The target is an acyl-CoA thioester hydrolase from Sphingomonadales, a type of enzyme that cleaves acyl-CoA into a free acid and coenzyme A. The site combined a helical surface, where small aliphatic side chains lay among glutamates, with largely hydrophobic strands and a neighbouring loop.

Target sequence: MHHHEVSIAPGDIDHMGHVNNAVYLNWVQDAVVAYWEKVAPAEAVAGHLWVALKHEITYRRPAFLDDTVVATVIAEQVEGARAMFTTLIQRGEDVLVEVKSSWCALDTDTRRPVRVAKDLVRRFLG

The binder was a nanobody, which started as: EVQLLESGGGEVQPGGSLRLSCAASGFTISDYDMSWYRQAPGKQREWVSVIIRNGAIAYAESVKGRFTISRDNAKNTLYLQMSSLRAEDTAVYYCAKAPGFIFLGGGLPEIYWGQGTLVTVKP

Here is the predicted structure of the unmutated complex.
């Protein structure tokens, strides 16, 4: 589990006065990458690229410029070259947006799918 | 516009030292994973070292203990200090900026490369 602080910028706010729905996707991707970089050795980070295959986004409540928002990243499954994450965009205990994502690991040099090693899987799943 | 300009290559005797520099412009190097690669004549390009955004460092086994990667964020410059150089280290050395995330269907992720700087270790 990873808690990623989000910085809300004035440019993130649409003309309706709340965070643009597309901005949440950027926060999810930043949070997932930050989690990977935190748990993986630097060599593994250099050796892998992560491609998002699918995001399923549920918008429950809007976020506003003055909110303190955290992206909570939960690794659900990491098997083969694929990983599934749930990211909760939260204001305190209030879940504003829930995102379910699937990702594929590619080898940095060959750009082909690469199996995530068991020791790396354990770092995500515990 | 992203630009990476390597310098510091040259000819050196075995056991010698060189310091490579990579001046970056168009982006802030501390926001990205930055790497050195090398390509010997007739060989495929191979990874040498990385410094990731959070400062963690890794090296290829063939250079571990002899090469040191570093960055100077104020100068937006990546370095590779090479020591105990061997003939097998002869190569064109490239600075590289890791690609960002892409969505499926957005094309292949691209590493941005510099033009390279030649290191020649004489017998």
């Amino acid at each position: 589990m990873h808690h990623h602080e989000v910085s809300i910028a004035p440019g993130d706010i649409d003309h309706m006065g709340h965070v643009n729905n597309a901005v949440y996707l950027n926060w999810v991707q930043d949070a997932v990458v930050a989690y990977w970089e935190k748990v993986a050795p630097a060599e593994a980070v250099a050796g892998h690229l992560w491609v998002a295959l699918k995001h399923e986004i549920t918008y429950r409540r809007p976020a506003f410029l003055d909110d303190t928002v955290v992206a909570t990243v939960i690794a659900e499954q990491v098997e083969g070259a694929r990983a599934m994450f749930t990211t909760l965009i939260q204001r305190g205990e209030d879940v504003l947006v829930e995102v379910k994502s699937s990702w594929c690991a590619l080898d940095t040099d060959t750009r082909r799918p690469v199996r995530v090693a068991k020791d790396l899987v354990r770092r995500f799943l515990g | 516009e992203v630009q990476l300009l390597e310098s510091g290559g040259g000819e050196v005797q075995p056991g010698g030292s060189l310091r490579l520099s990579c001046a970056a412009s168009g982006f802030t190097i501390s926001d990205y994973d930055m790497s050195w690669y090398r390509q010997a004549p007739g060989k495929q390009r191979e990874w040498v070292s990385v410094i990731i955004r959070n400062g963690a460092i890794a090296y290829a086994e063939s250079v571990k203990g002899r090469f040191t990667i570093s960055r100077d964020n104020a100068k937006n410059t990546l370095y590779l200090q090479m020591s105990s150089l061997r003939a097998e280290d002869t190569a064109v050395y490239y600075c590289a900026k890791a690609p960002g995330f892409i969505f499926l269907g957005g094309g292949l992720p691209e590493i941005y490369w510099g033009q390279g700087t030649l290191v020649t270790v004489k017998p």

Residues are numbered sequentially along each chain, not by an antibody scheme. Every structure and outcome here reflects a computed prediction of the interface rather than an experiment.

At the start, the binder's W47, V50, I52 and A58 covered the target's helical patch of A42, E43, V45 and A46. Binder R53 formed a salt bridge with target E37, while CDR3 lay along the target's strands.

The first variant, L108F in CDR3, left the modelled interaction about as strong as before. Neither leucine nor phenylalanine held a consistent contact with the target, so the larger ring apparently found nothing to use. Binder P109 lost its packing against target L106, and the starting design remained the current lead.

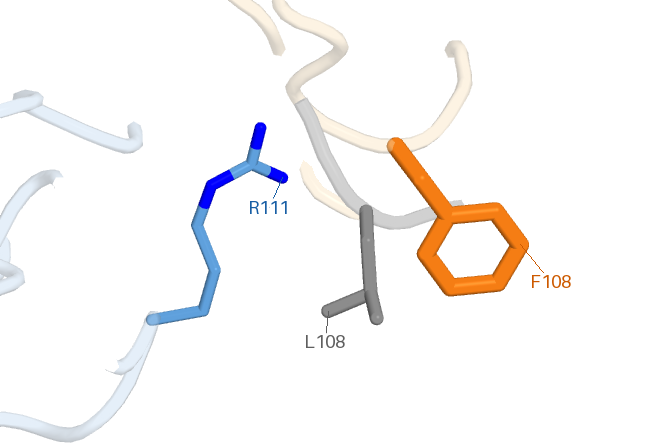
L108F is shown near target R111, with the old side chain in gray, the new one in orange and target residues in blue. In every panel, a dashed line is a polar contact in that particular model; only those that persist from model to model count as bonds in the text.

I57T+F101S also made little difference to the modelled interaction. In CDR2, position 57 only grazed target A42 with either side chain. In CDR3, serine gave up the ring's packing on target W50 and W103, but kept V33 and made a backbone hydrogen bond with W50. Other contacts came and went, so gains may have offset losses. Neither substitution was kept.

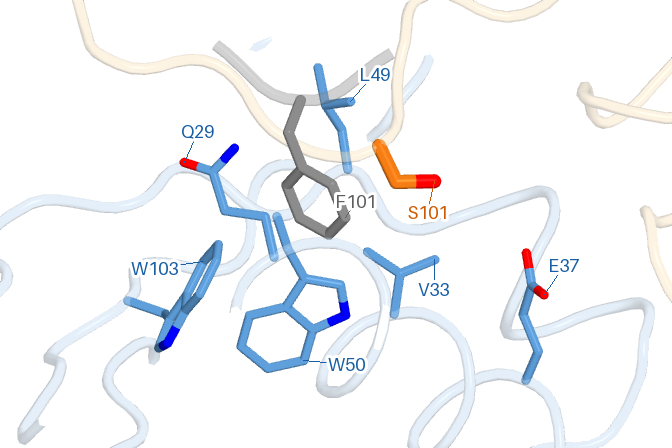
F101S is shown with target residues including V33, W50 and W103.

With I52T in CDR2, the modelled interaction became much weaker. Isoleucine had rested on target A42 and V45, and with threonine the binder could no longer be placed reliably. A shorter, more polar side chain probably covered this hydrophobic spot poorly, and I52 stayed.

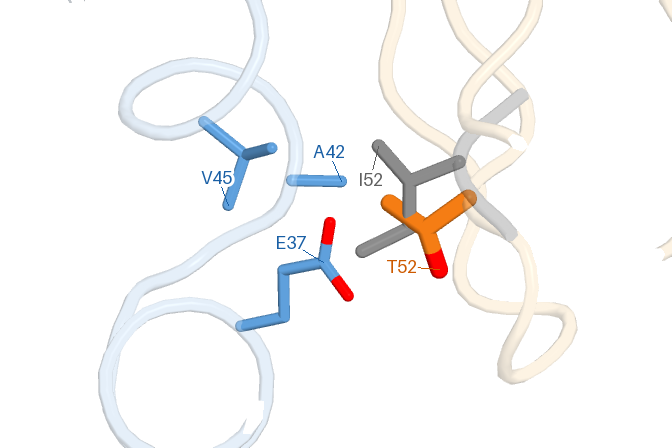
I52T is shown with target E37, A42 and V45.

F103S in CDR3 strengthened the modelled interaction and became the current lead. Phenylalanine had packed against target L25, Q29, A52 and H55, whereas serine had no stable partner, so the contacts did not explain the gain. Perhaps accommodating the ring had constrained the rest of the loop.

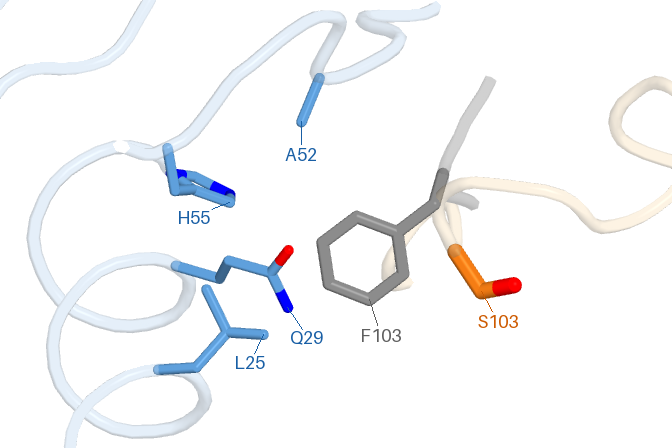
F103S is shown with target L25, Q29, A52 and H55.

Next door, L104G left the modelled interaction essentially unchanged. In the current lead, leucine only brushed target A52, L53 and H55. Glycine made a backbone hydrogen bond with target A52, as did binder I102, while binder P109 came off target V51. The leucine side chain seemed dispensable at this stage, but the substitution was not carried forward.

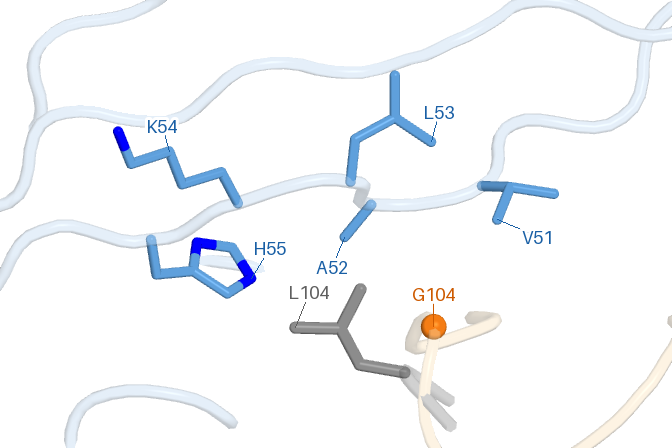
L104G is shown beside target residues V51 to H55.

V50W+N54D, both in CDR2, weakened the modelled interaction sharply, leaving no dependable placement of the binder. Valine had fitted against target A42 and A46, where tryptophan was probably too bulky. Asparagine had been just within reach of target E37, which could repel an aspartate. Either could have been responsible, and both were dropped.

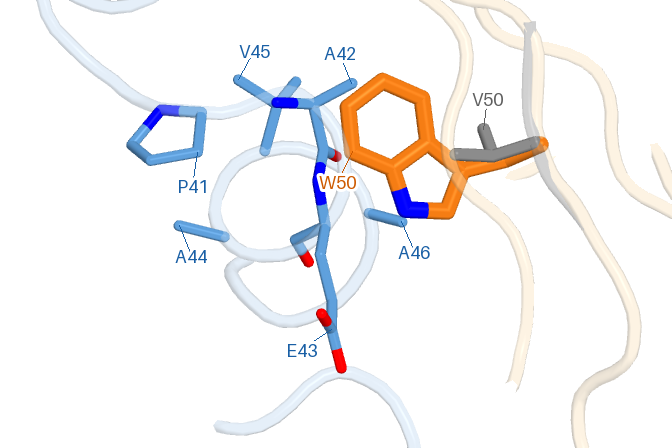
V50W is laid onto the earlier design's pose, beside target residues P41 to A46.

The modelled interaction got weaker with P99S in CDR3. Proline had packed against target L49, which serine hardly reached. Binder F101 also lost target V33, although binder I102 picked up W103. Proline may have supplied both a nonpolar surface and a restraint on the loop, and it was retained.

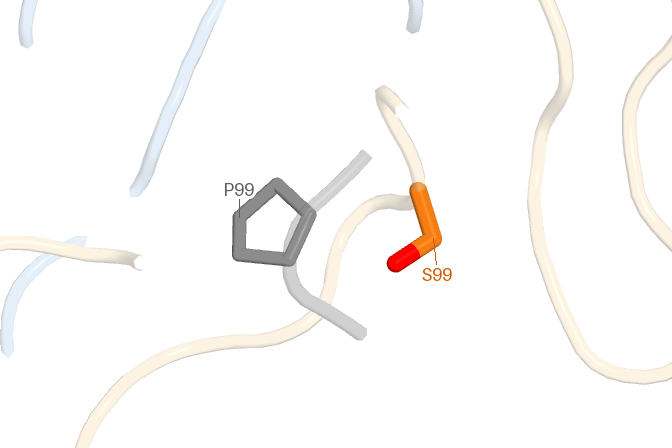
P99S is shown with the old binder laid onto the new pose and no target residue close enough to draw.

F101L+I111A, both in CDR3, gave a weaker modelled interaction and was set aside. Position 101 kept target Q29 but exchanged D30 and V33 for W50 and W103. Alanine at 111 lost the contact isoleucine had made with target T108. That loss was a plausible cause, but it could not be separated from the removal of the aromatic ring.

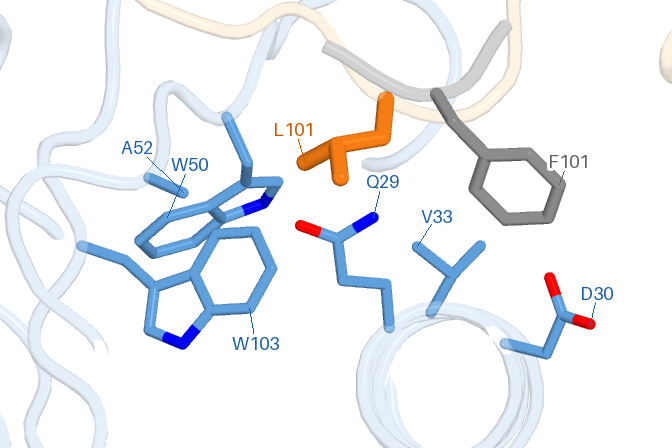
F101L is shown with target residues including Q29, D30, V33, W50 and W103.

With F101Y+I102A, the modelled interaction grew stronger, and both substitutions joined F103S in the current lead. Tyrosine kept target Q29 and V33 and traded D30 for W103. At 102, isoleucine's packing on target L49, W50 and V51 gave way to a backbone hydrogen bond between alanine and target A52. A small side chain may have let the main chains pair more comfortably, although neither substitution was tested alone.

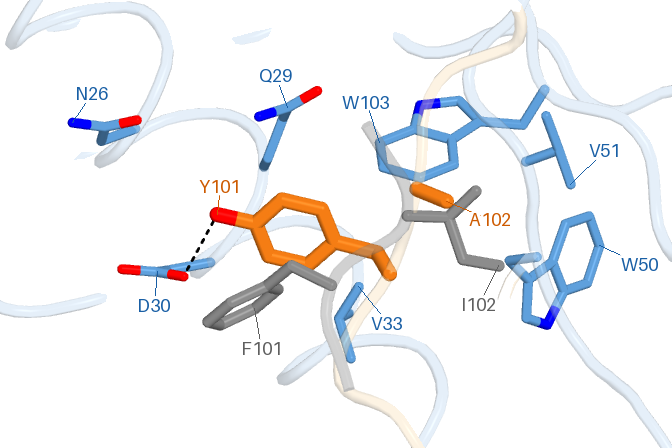
F101Y+I102A is shown with target residues including Q29, V33, W50, V51 and W103.

V50R made the modelled interaction far weaker and was discarded. Valine had sat against target A42 and A46, and with arginine the prediction settled on no convincing complex. Together with the earlier tryptophan variant, this suggested that the two alanines left room only for a compact side chain. Burying a charge there would probably have added to the cost.

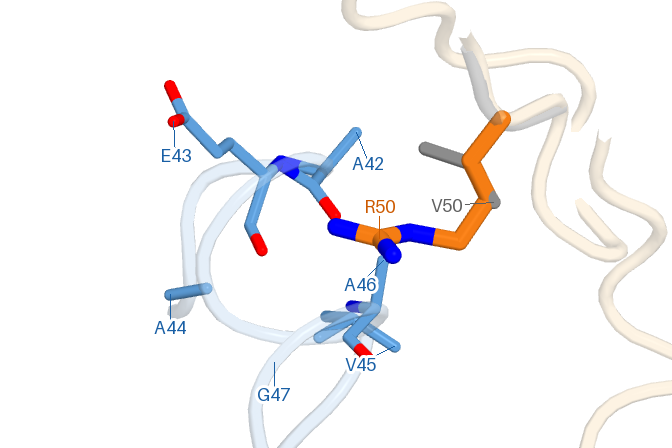
V50R is laid onto the earlier design's pose, beside target residues A42 to G47.

D33W+A102I weakened the modelled interaction. In CDR1, tryptophan removed a negative charge near target E37, hydrogen-bonded to that glutamate and packed on V45, all of which looked helpful. The restored isoleucine packed on target L49 and V51, but its backbone bonded to W50 instead of A52. Bulk at either position may have outweighed the new contacts, and the current lead stood.

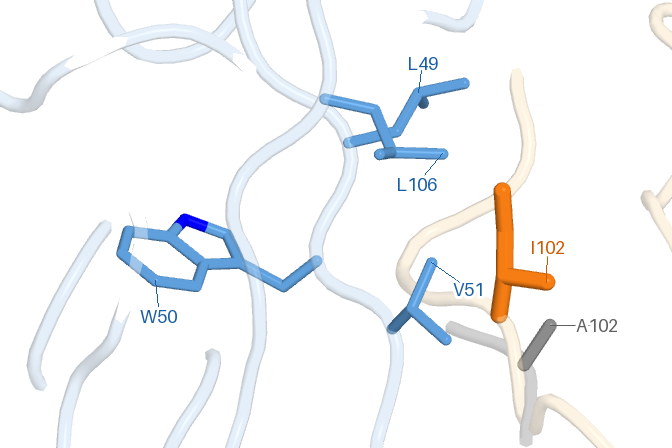
A102I is shown with target L49, W50, V51 and L106.

D33T+A98V produced a stronger modelled interaction and became the current lead. Threonine also removed the charge near target E37, but with a small side chain that packed on A46. In CDR3, valine reached the same target alanine from a position that had made no lasting contact. Nearby, binder G100 gained a backbone hydrogen bond with target W50 and binder P99 met target T108, although a few other contacts were lost. Charge relief and closer packing could both have contributed.

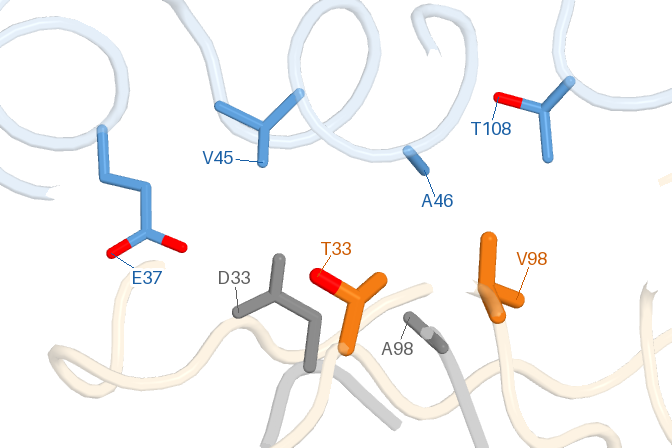
D33T+A98V is shown with target E37, V45, A46 and T108.

Under R53K+E110W, the modelled interaction became much weaker. Binder R53 had formed a salt bridge with target E37, and binder E110, in CDR3, another with target R111. Lysine kept the charge but scarcely reached E37, while tryptophan lay against R111 with no charge to offer. Losing both bridges was the likely cause, though their shares were unknown, and the pair was rejected.

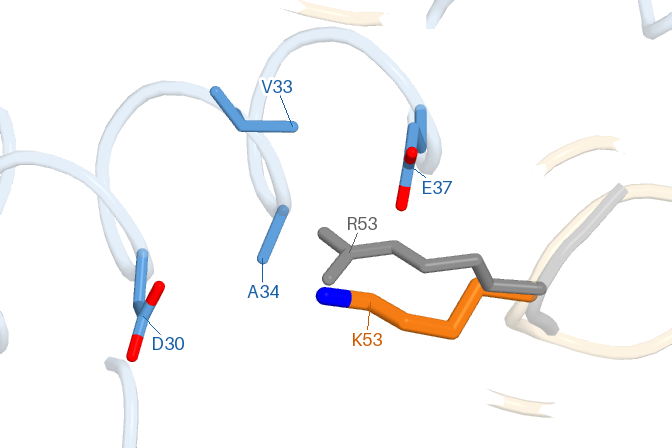
R53K is shown with target D30, V33, A34 and E37.

I57T+A102V greatly weakened the modelled interaction and was not kept. Position 57 again only skimmed target A42. Valine preserved alanine's backbone hydrogen bonds, by now with both target W50 and A52, and added packing on L49 and V51, so the contacts gave little explanation. Since I57T had appeared in a neutral variant, suspicion fell on the branched side chain at 102, though this remained unproven.

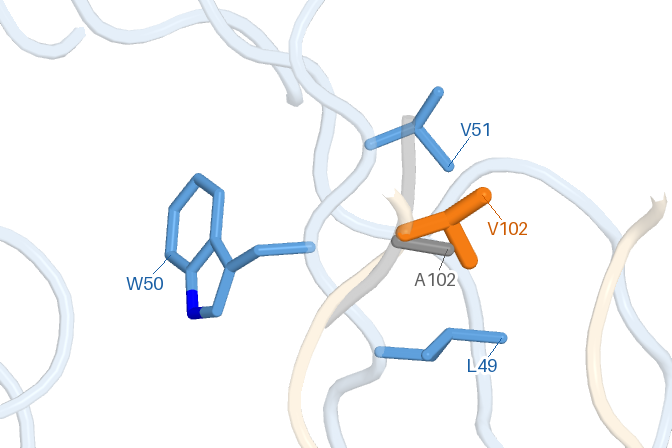
A102V is shown with target L49, W50 and V51.

L108N led to a weaker modelled interaction, so leucine stayed. Although uninvolved at the start, L108 in the current lead packed on target L106 and R111 and made a backbone hydrogen bond to R111. Asparagine kept only a marginal contact with R111, and binder V98, P99 and G100 each lost a contact too. The leucine had apparently come to help seat the whole loop.

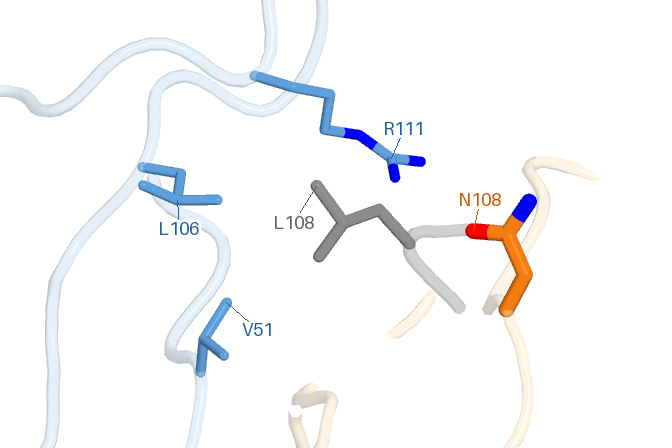
L108N is shown with target V51, L106 and R111.

The best design overall carried D33T+A98V+F101Y+I102A+F103S. Its modelled interaction was much stronger than that of the starting design, and its interface was predicted with moderate confidence.

Final sequence: EVQLLESGGGEVQPGGSLRLSCAASGFTISDYTMSWYRQAPGKQREWVSVIIRNGAIAYAESVKGRFTISRDNAKNTLYLQMSSLRAEDTAVYYCAKVPGYASLGGGLPEIYWGQGTLVTVKP

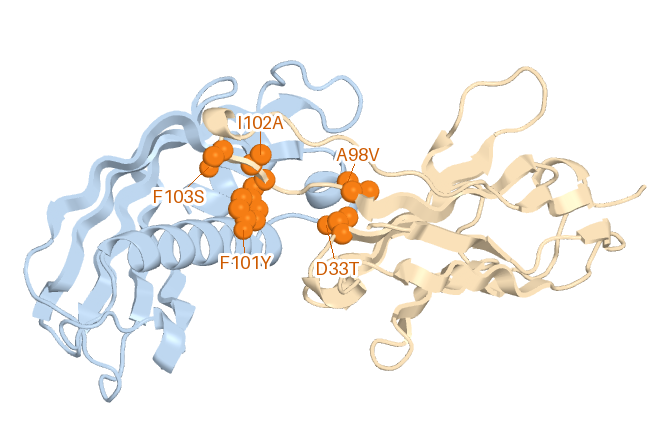
The final complex is shown with the target in pale blue, the binder in pale orange and the side chains that differ from the start as orange spheres.

On the target's helical patch of A42, V45 and A46, the predictions favored compact hydrophobic side chains at binder V50 and I52, joined by the small, uncharged pair T33 and V98. Along the strand, they favored backbone pairing of binder G100, A102 and L104 with target W50 and A52, with alanine at 102 and serine rather than phenylalanine at 103. Around that pairing, they favored proline at 99, Y101 against target V33, W50 and W103, and a nonpolar L108 against target L106 and R111. Salt bridges from binder R53 to target E37 and from binder E110 to target R111 completed the preferred interface.

The predictions argued against a large or charged residue at binder position 50 and against polar replacements at 52, 99 or 108. On the less direct evidence of paired substitutions, they also disfavored an acid at 33, a branched side chain at 102 and giving up the salt bridges.